# Mutating a nanobody against a Pseudomonas AraC family regulator

The starting design is a 112-residue nanobody that lies against a mostly helical patch of its target, an AraC family transcriptional regulator from Pseudomonas sp. v388. The target sequence may represent just one domain of that protein.

Target: MMNSITRPLSISQVAQGCSLSRSHFSRAFKKNTGYSPQDWFLHAKIERSKQLLESGMPITQVSLECGFADQSHFTRTFTRKTGQSPMAWRRAQIRD

Starting design: EVQLVESGGGLVQAGGSLRLSCVASGITIKNHLMAWYRQPPGNERDWVATIIGSLPYYADSVKGRFTVSRDNAKNTLYLQMNSLEPEDTATYYCWDANYRIWGQGTLVTVSS

The two are predicted to dock like this:
Amino acid sequence: MMNSITRPLSISQVAQGCSLSRSHFSRAFKKNTGYSPQDWFLHAKIERSKQLLESGMPITQVSLECGFADQSHFTRTFTRKTGQSPMAWRRAQIRD
Amino acid sequence: EVQLVESGGGLVQAGGSLRLSCVASGITIKNHLMAWYRQPPGNERDWVATIIGSLPYYADSVKGRFTVSRDNAKNTLYLQMNSLEPEDTATYYCWDANYRIWGQGTLVTVSS
Repeated sequence: MMNSITRPLSISQVAQGCSLSRSHFSRAFKKNTGYSPQDWFLHAKIERSKQLLESGMPITQVSLECGFADQSHFTRTFTRKTGQSPMAWRRAQIRD
Repeated sequence: EVQLVESGGGLVQAGGSLRLSCVASGITIKNHLMAWYRQPPGNERDWVATIIGSLPYYADSVKGRFTVSRDNAKNTLYLQMNSLEPEDTATYYCWDANYRIWGQGTLVTVSS
């Protein structure tokens, strides 16, 4: 599952592989992990984007590599999840 | 003592290939976020490639020509550079995010 955080992976595709209904899989996943599958993937995307921002990758490329629809969506989501824009986050990591 | 040491740079004709090595000592680089940067003469240091675990990422200007890899047994990060162009001329630096350390750099010169 983690190998797919840079490519879209739908709940339906995972549930189909496990022979479960989408609703049943989502409930079981949340019960065992504390997160819905959608929240889990989003959290993984944000954590990967932090790593890529730190490594010097341009923000436009970070949004694409992490599977966001566009840079605006990435920026809104990142800011909501971390409290800082991607640019501000990178600046905070580079301070002397 | 903790350090990163790059090697493998040199003079090569356009279209040629080089493989850079970054040997780590005093730390183990397994699963680290590591990157290659380059600084062209008279310019700022630019990001080239990143590796996280086994997952590589590349700047658009080198995608398809450069390959980053890591050999955990040798504690070494590699950059395979193919189809080299004069604009690839730069000092290449290895960087480890976990320890926030740079190597000393290795010069690559690509002649036309």

Every structure and every judgment about binding here comes from computation, not experiment. Residues are numbered sequentially along each chain, without an antibody numbering scheme.

The site comprises a target helix carrying Arg48, Gln51, Leu52, Glu54 and Ser55, the loop from Gly56 to Pro58, and helical stretches around Gln61 and Gln93. The binder's Leu33, Ile52, Tyr57 and Trp95 lean on the first of these helices, while its Tyr37 and Thr50 hydrogen-bond to the backbone and side chain, respectively, of target Ser55. Framework Trp47 covers the loop, the backbone of binder Tyr58 bonds to target Gln61, and CDR3 reaches toward target Gln93 with Arg100.

Each candidate is compared with the working design, the best one so far.

## Arg100 to Tyr

In the Arg100 to Tyr variant, predicted recognition of the target is far poorer. The CDR3 arginine forms a salt bridge with target Glu54 and a hydrogen bond to the backbone of target Gln93. With tyrosine, the binder has no reliable placement. Losing a charged, flexible hydrogen-bond donor is a plausible cause, and the arginine stays.

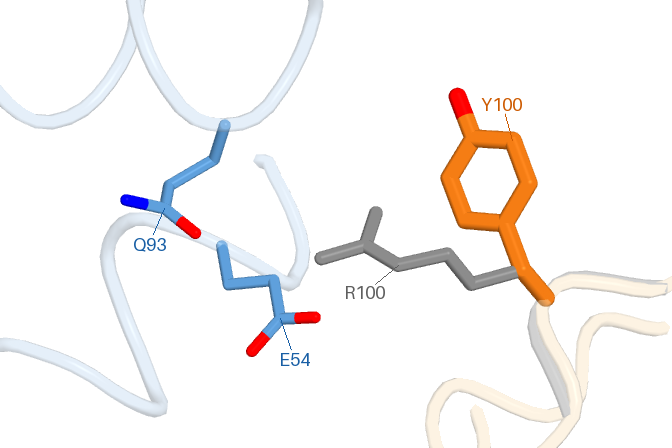
Arg100 to Tyr, overlaid on the earlier pose, with the old side chain gray, the new one orange and target Glu54 and Gln93 blue. These views use one predicted model apiece and draw its polar contacts as dashes; the discussion ignores those that don't recur across predictions.

## Ile52 to Arg

The Ile52 to Arg variant keeps about the same predicted affinity. In CDR2, isoleucine rests against target Gln51. Arginine keeps that contact, adds a hydrogen bond to it and touches target Arg48, at the price of bringing like charges together.

Elsewhere, binder Ala35 and Tyr37 settle against target Ser55 and binder Trp102 bonds to the backbone of target Arg95, but binder Arg100 loses its salt bridge to Glu54. Gains and losses seem to cancel, and the mutation is not kept.

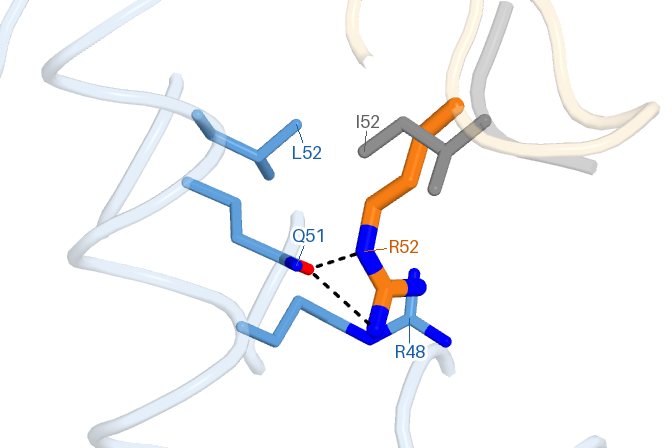
Ile52 to Arg beside target Arg48, Gln51 and Leu52.

## Tyr57 to Trp

If the binder undergoes Tyr57 to Trp, its complex is predicted to form far less readily. This CDR2 tyrosine hydrogen-bonds to target Arg48 and lies against target Leu52, Met57 and Glu65. The tryptophan variant finds no dependable pose. An indole is bulkier and lacks the hydroxyl, so aromatic character alone appears insufficient.

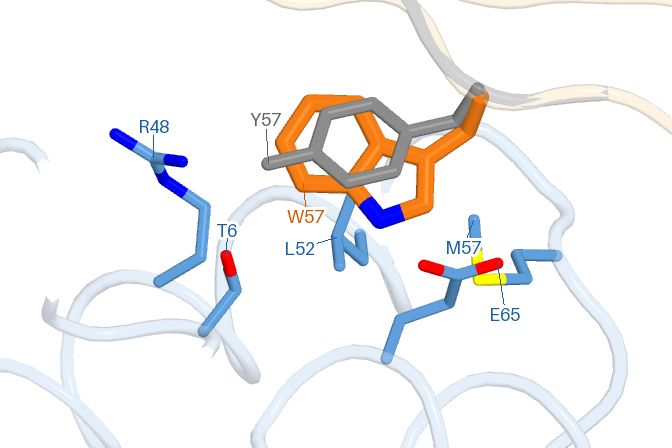
Tyr57 to Trp, overlaid on the earlier pose, with target Arg48, Leu52, Met57 and Glu65.

## Arg100 to Ala

For Arg100 to Ala, the computed consequence is a large loss in complex formation. A methyl group cannot reproduce the arginine's links to target Glu54 and Gln93, and the binder's position becomes uncertain. Since a small replacement also fares badly, tyrosine's bulk is unlikely to be the whole explanation at this position.

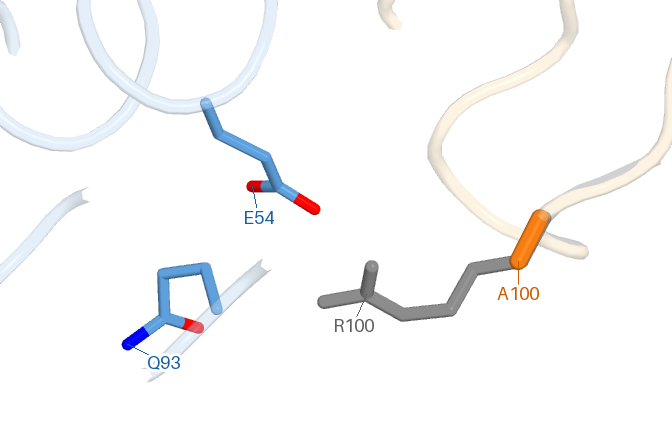
Arg100 to Ala, overlaid on the earlier pose, near target Glu54 and Gln93.

## Tyr57 to Asn

One would expect the Tyr57 to Asn variant to bind much more weakly than the working design. No convincing complex emerges. Asparagine can hydrogen-bond, but it is probably too short to reach target Arg48 while also covering Leu52 and Met57 as the tyrosine does.

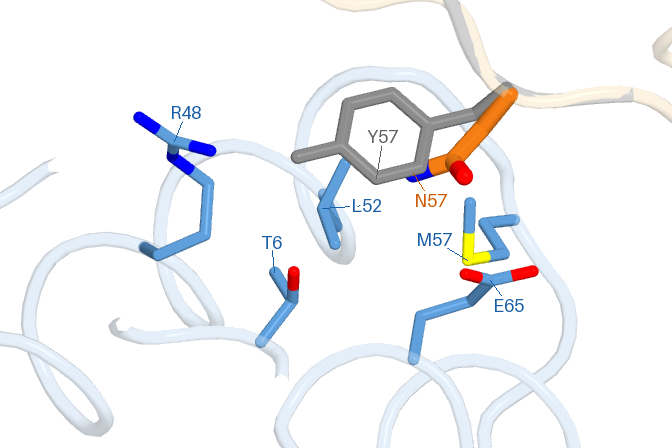
Tyr57 to Asn, overlaid on the earlier pose, with target Arg48, Leu52, Met57 and Glu65.

## Leu33 to Tyr

With Leu33 to Tyr, modelled binding drops. The CDR1 leucine sits against target Gln51 and Ser55, and the tyrosine variant cannot be placed with confidence. A long, rigid ring may need more room than the face of this helix allows. The starting sequence remains the working design.

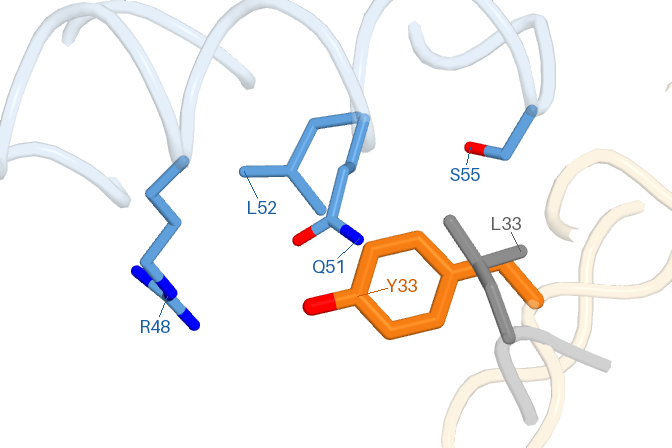
Leu33 to Tyr beside target Arg48, Gln51, Leu52 and Ser55.

## Ile52 to His

In the Ile52 to His variant, computed recognition is much poorer. Isoleucine's contact with target Gln51 gives way to an ill-defined complex. Because arginine is tolerated here, neither size nor polarity alone accounts for this. Perhaps a flat, stiff ring fits less easily than an aliphatic or flexible chain.

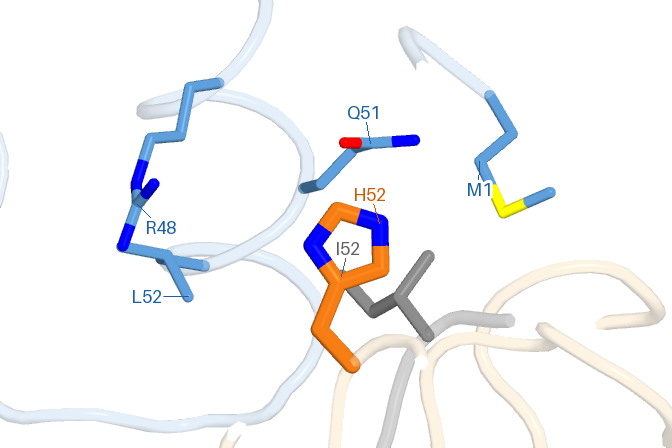
Ile52 to His with target Met1, Arg48, Gln51 and Leu52.

## Arg100 to Ile

The Arg100 to Ile variant loses a great deal of predicted affinity and has no trustworthy pose. Isoleucine offers hydrocarbon surface but nothing to bond with the target's Glu54 carboxylate or Gln93 backbone. Hydrophobic contact seems a poor substitute for the arginine's polar tip.

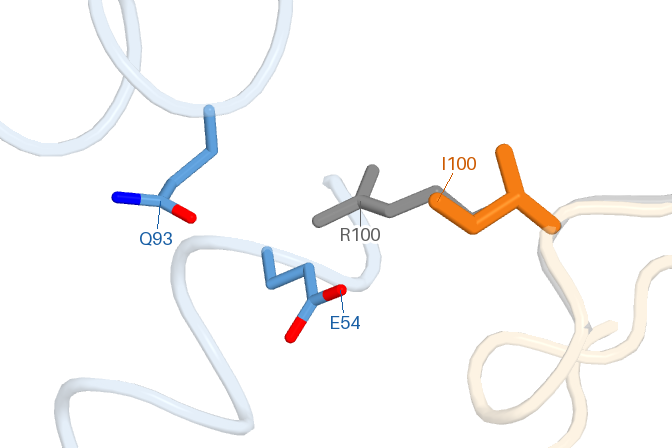
Arg100 to Ile, overlaid on the earlier pose, near target Glu54 and Gln93.

## Arg100 to His

If the binder undergoes Arg100 to His, the complex should form far less readily, by prediction. No firm arrangement replaces the one in which arginine engages target Glu54 and Gln93. Histidine can donate a hydrogen bond, but it is shorter and mostly uncharged at neutral pH, which suggests that reach, charge or both matter.

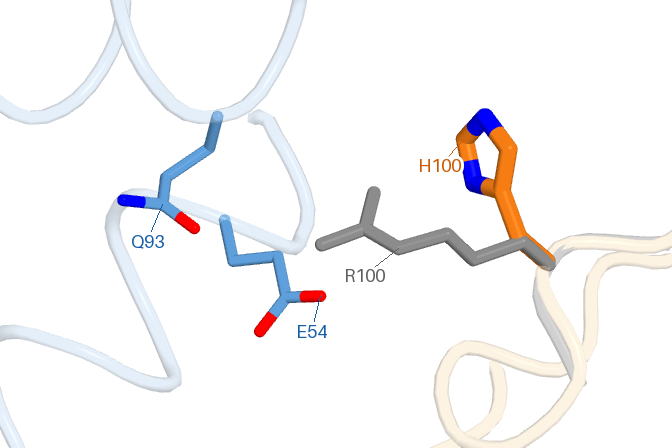
Arg100 to His, overlaid on the earlier pose, near target Glu54 and Gln93.

## Leu55 to Tyr

For Leu55 to Tyr, the predicted effect on complex formation is essentially nil. This CDR2 leucine only grazes target Arg48, and tyrosine makes no lasting contact with the target. The position appears to have room for a ring without making use of it, and the mutation is not carried forward.

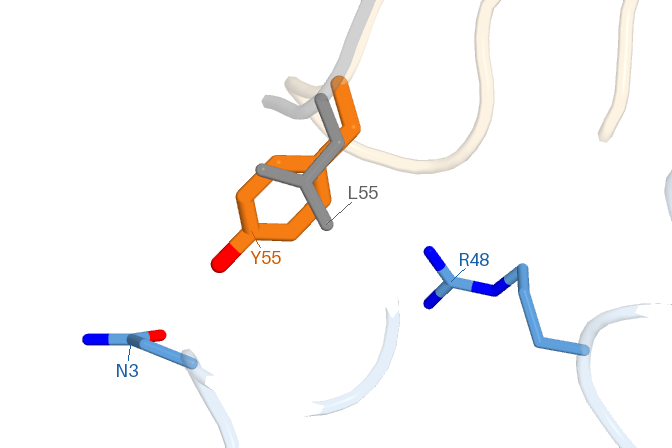
Leu55 to Tyr with target Asn3 and Arg48.

## Tyr57 to Leu

One would expect the Tyr57 to Leu variant to bind far more weakly. Leucine might seem a fair partner for target Leu52 and Met57, yet the binder fails to settle into a clear pose. It lacks both tyrosine's flat ring and its means of hydrogen-bonding to target Arg48, and either loss could matter.

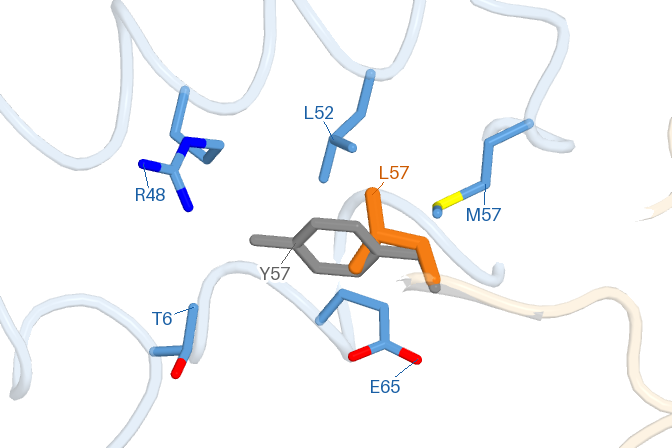
Tyr57 to Leu, overlaid on the earlier pose, with target Arg48, Leu52, Met57 and Glu65.

## Leu55 to Glu

With Leu55 to Glu, modelled binding rises. Where leucine merely brushes target Arg48, glutamate forms a salt bridge with it. Tyrosine brings no benefit at the same position, so the gain probably comes from the complementary charge. This candidate becomes the working design.

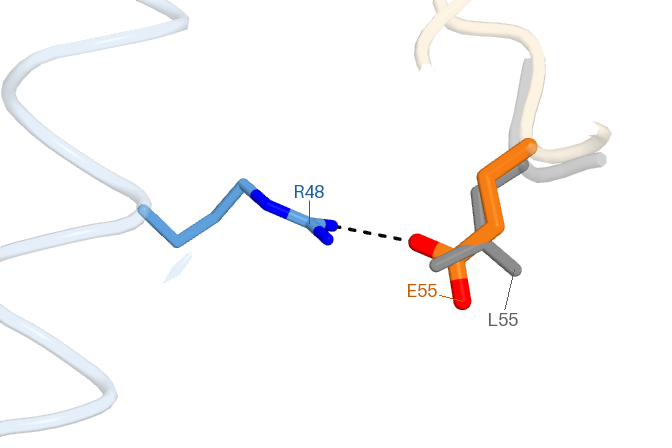
Leu55 to Glu beside target Arg48.

## Tyr57 to Arg

In the Tyr57 to Arg variant, predicted recognition is far poorer than in the new working design. Tyrosine's bond to target Arg48 and its contacts with Leu52, Met57 and Glu65 give way to an unresolved pose. Arginine could in principle pair with Glu65, but it would also put positive charge near Arg48. Like the other replacements, it presumably cannot match tyrosine's combination of shape and hydrogen bonding.

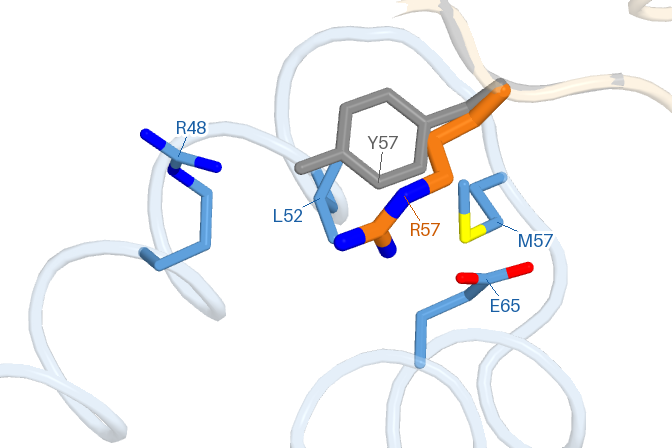
Tyr57 to Arg, overlaid on the earlier pose, with target Arg48, Leu52, Met57 and Glu65.

## Arg100 to His, with Glu55 in place

The Arg100 to His variant of this working design loses much of its predicted affinity. Here the arginine still bonds to the backbone of target Gln93, but it now lies against target Asp96 and makes its salt bridge there instead of with Glu54. Histidine again leaves the pose uncertain. The arginine's value therefore seems not to depend on one particular acidic partner.

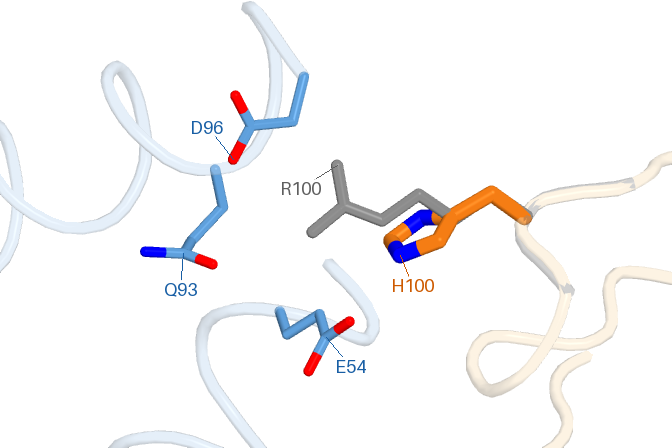
Arg100 to His, overlaid on the earlier pose, with target Glu54, Gln93 and Asp96.

## Ala97 to Thr

If the binder undergoes Ala97 to Thr, its complex is predicted to form more readily. The CDR3 alanine hardly reaches target Glu54, whereas threonine fits against it. No new hydrogen bond is seen, so the likely benefit is a modestly larger side chain filling a gap. Thr97 joins Glu55 in the working design.

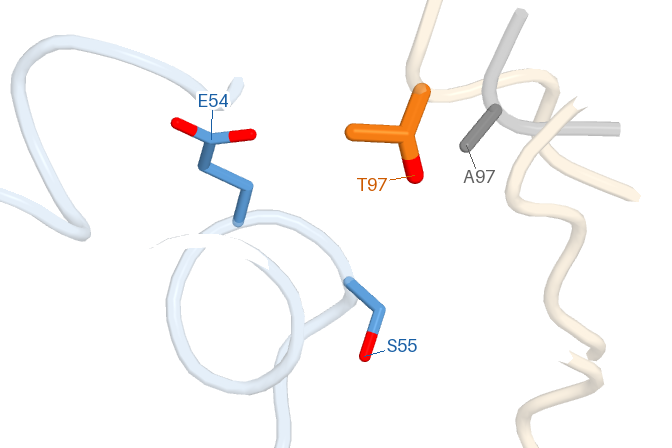
Ala97 to Thr beside target Glu54 and Ser55.

## Ile52 to Arg, with Glu55 and Thr97 in place

For Ile52 to Arg in this setting, the computed result is little change in complex formation. Isoleucine now contacts target Arg48 and Leu52. Arginine lies against Arg48, despite their like charges, and hydrogen-bonds to target Gln51, while binder Glu55 loses its salt bridge to Arg48. One polar interaction appears to be traded for another, and isoleucine stays.

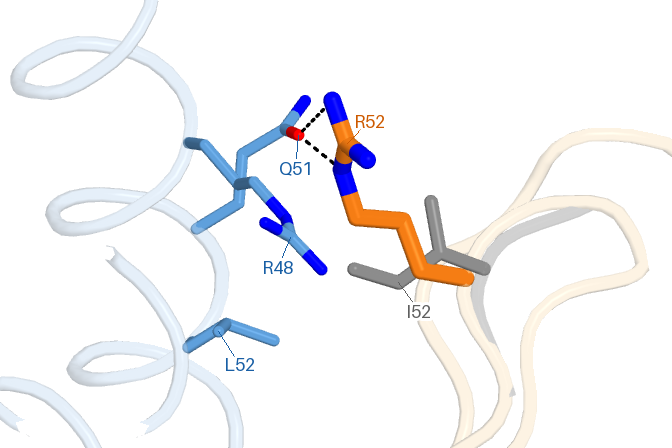
Ile52 to Arg with target Arg48, Gln51 and Leu52.

## Leu33 to Val

One would expect the Leu33 to Val variant to bind more tightly than the working design. Both side chains touch target Gln51, so the visible difference lies elsewhere: binder Trp95 gains a hydrogen bond to the backbone of target Glu54 and a contact with target Ser55. The shorter valine may let the binder sit closer to the helix, which would also fit the loss seen with tyrosine. Val33 is kept.

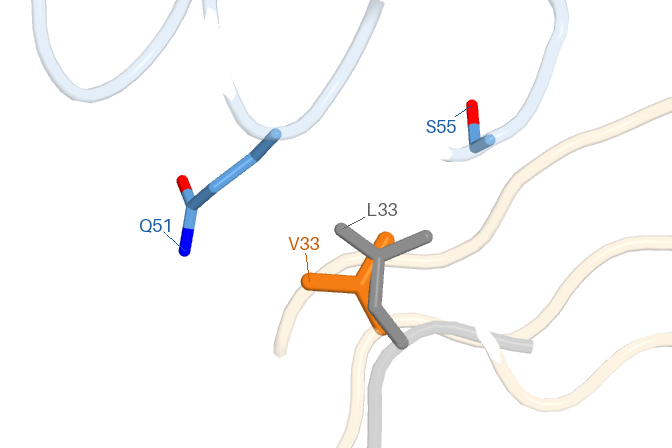
Leu33 to Val beside target Gln51 and Ser55.

## The resulting design

The best design overall carries Leu55 to Glu, Ala97 to Thr and Leu33 to Val. Its predicted binding is far better than that of the starting design, although confidence in the modelled interface is only moderate.

Final design: EVQLVESGGGLVQAGGSLRLSCVASGITIKNHVMAWYRQPPGNERDWVATIIGSEPYYADSVKGRFTVSRDNAKNTLYLQMNSLEPEDTATYYCWDTNYRIWGQGTLVTVSS

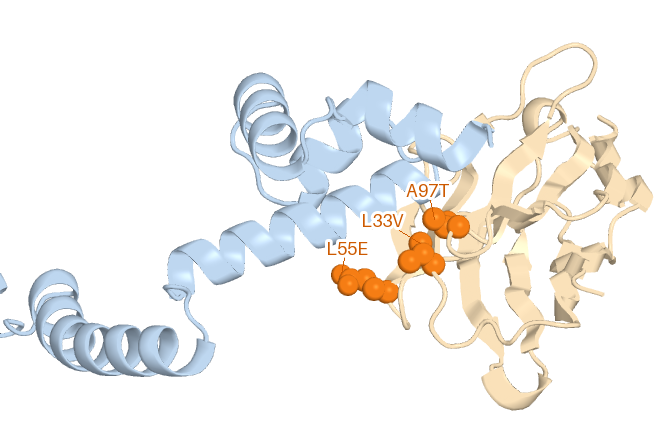
The whole final complex, with the target pale blue, the binder pale orange and the side chains that differ from the start as orange spheres.

## What this target wants from a binder

The predictions favor keeping tyrosine at binder position 57, where it bonds to target Arg48 and covers Leu52, Met57 and Glu65. They equally favor arginine at 100. Its acidic partner varies, and the final model shows only a hydrogen bond and close contact with target Gln93, so its long, hydrogen-bonding side chain may matter as much as any salt bridge.

Around these, the models prefer an acidic residue at binder position 55 facing target Arg48, threonine at 97 against target Glu54, and a compact valine at 33 against target Gln51. Isoleucine serves at 52, where arginine is tolerated without net gain.

Binder Ala35, Tyr37, Thr50 and Trp95 surround target Ser55, Trp47 covers the adjoining loop, and the backbone of Tyr58 bonds to target Gln61. These are part of the modelled interface, but none is mutated here, so their importance is untested.

The predictions argue against replacing Tyr57 or Arg100, even with another aromatic or polar residue, and against tyrosine at 33 or histidine at 52. The computed gains all come from modest changes that leave Tyr57 and Arg100 in place.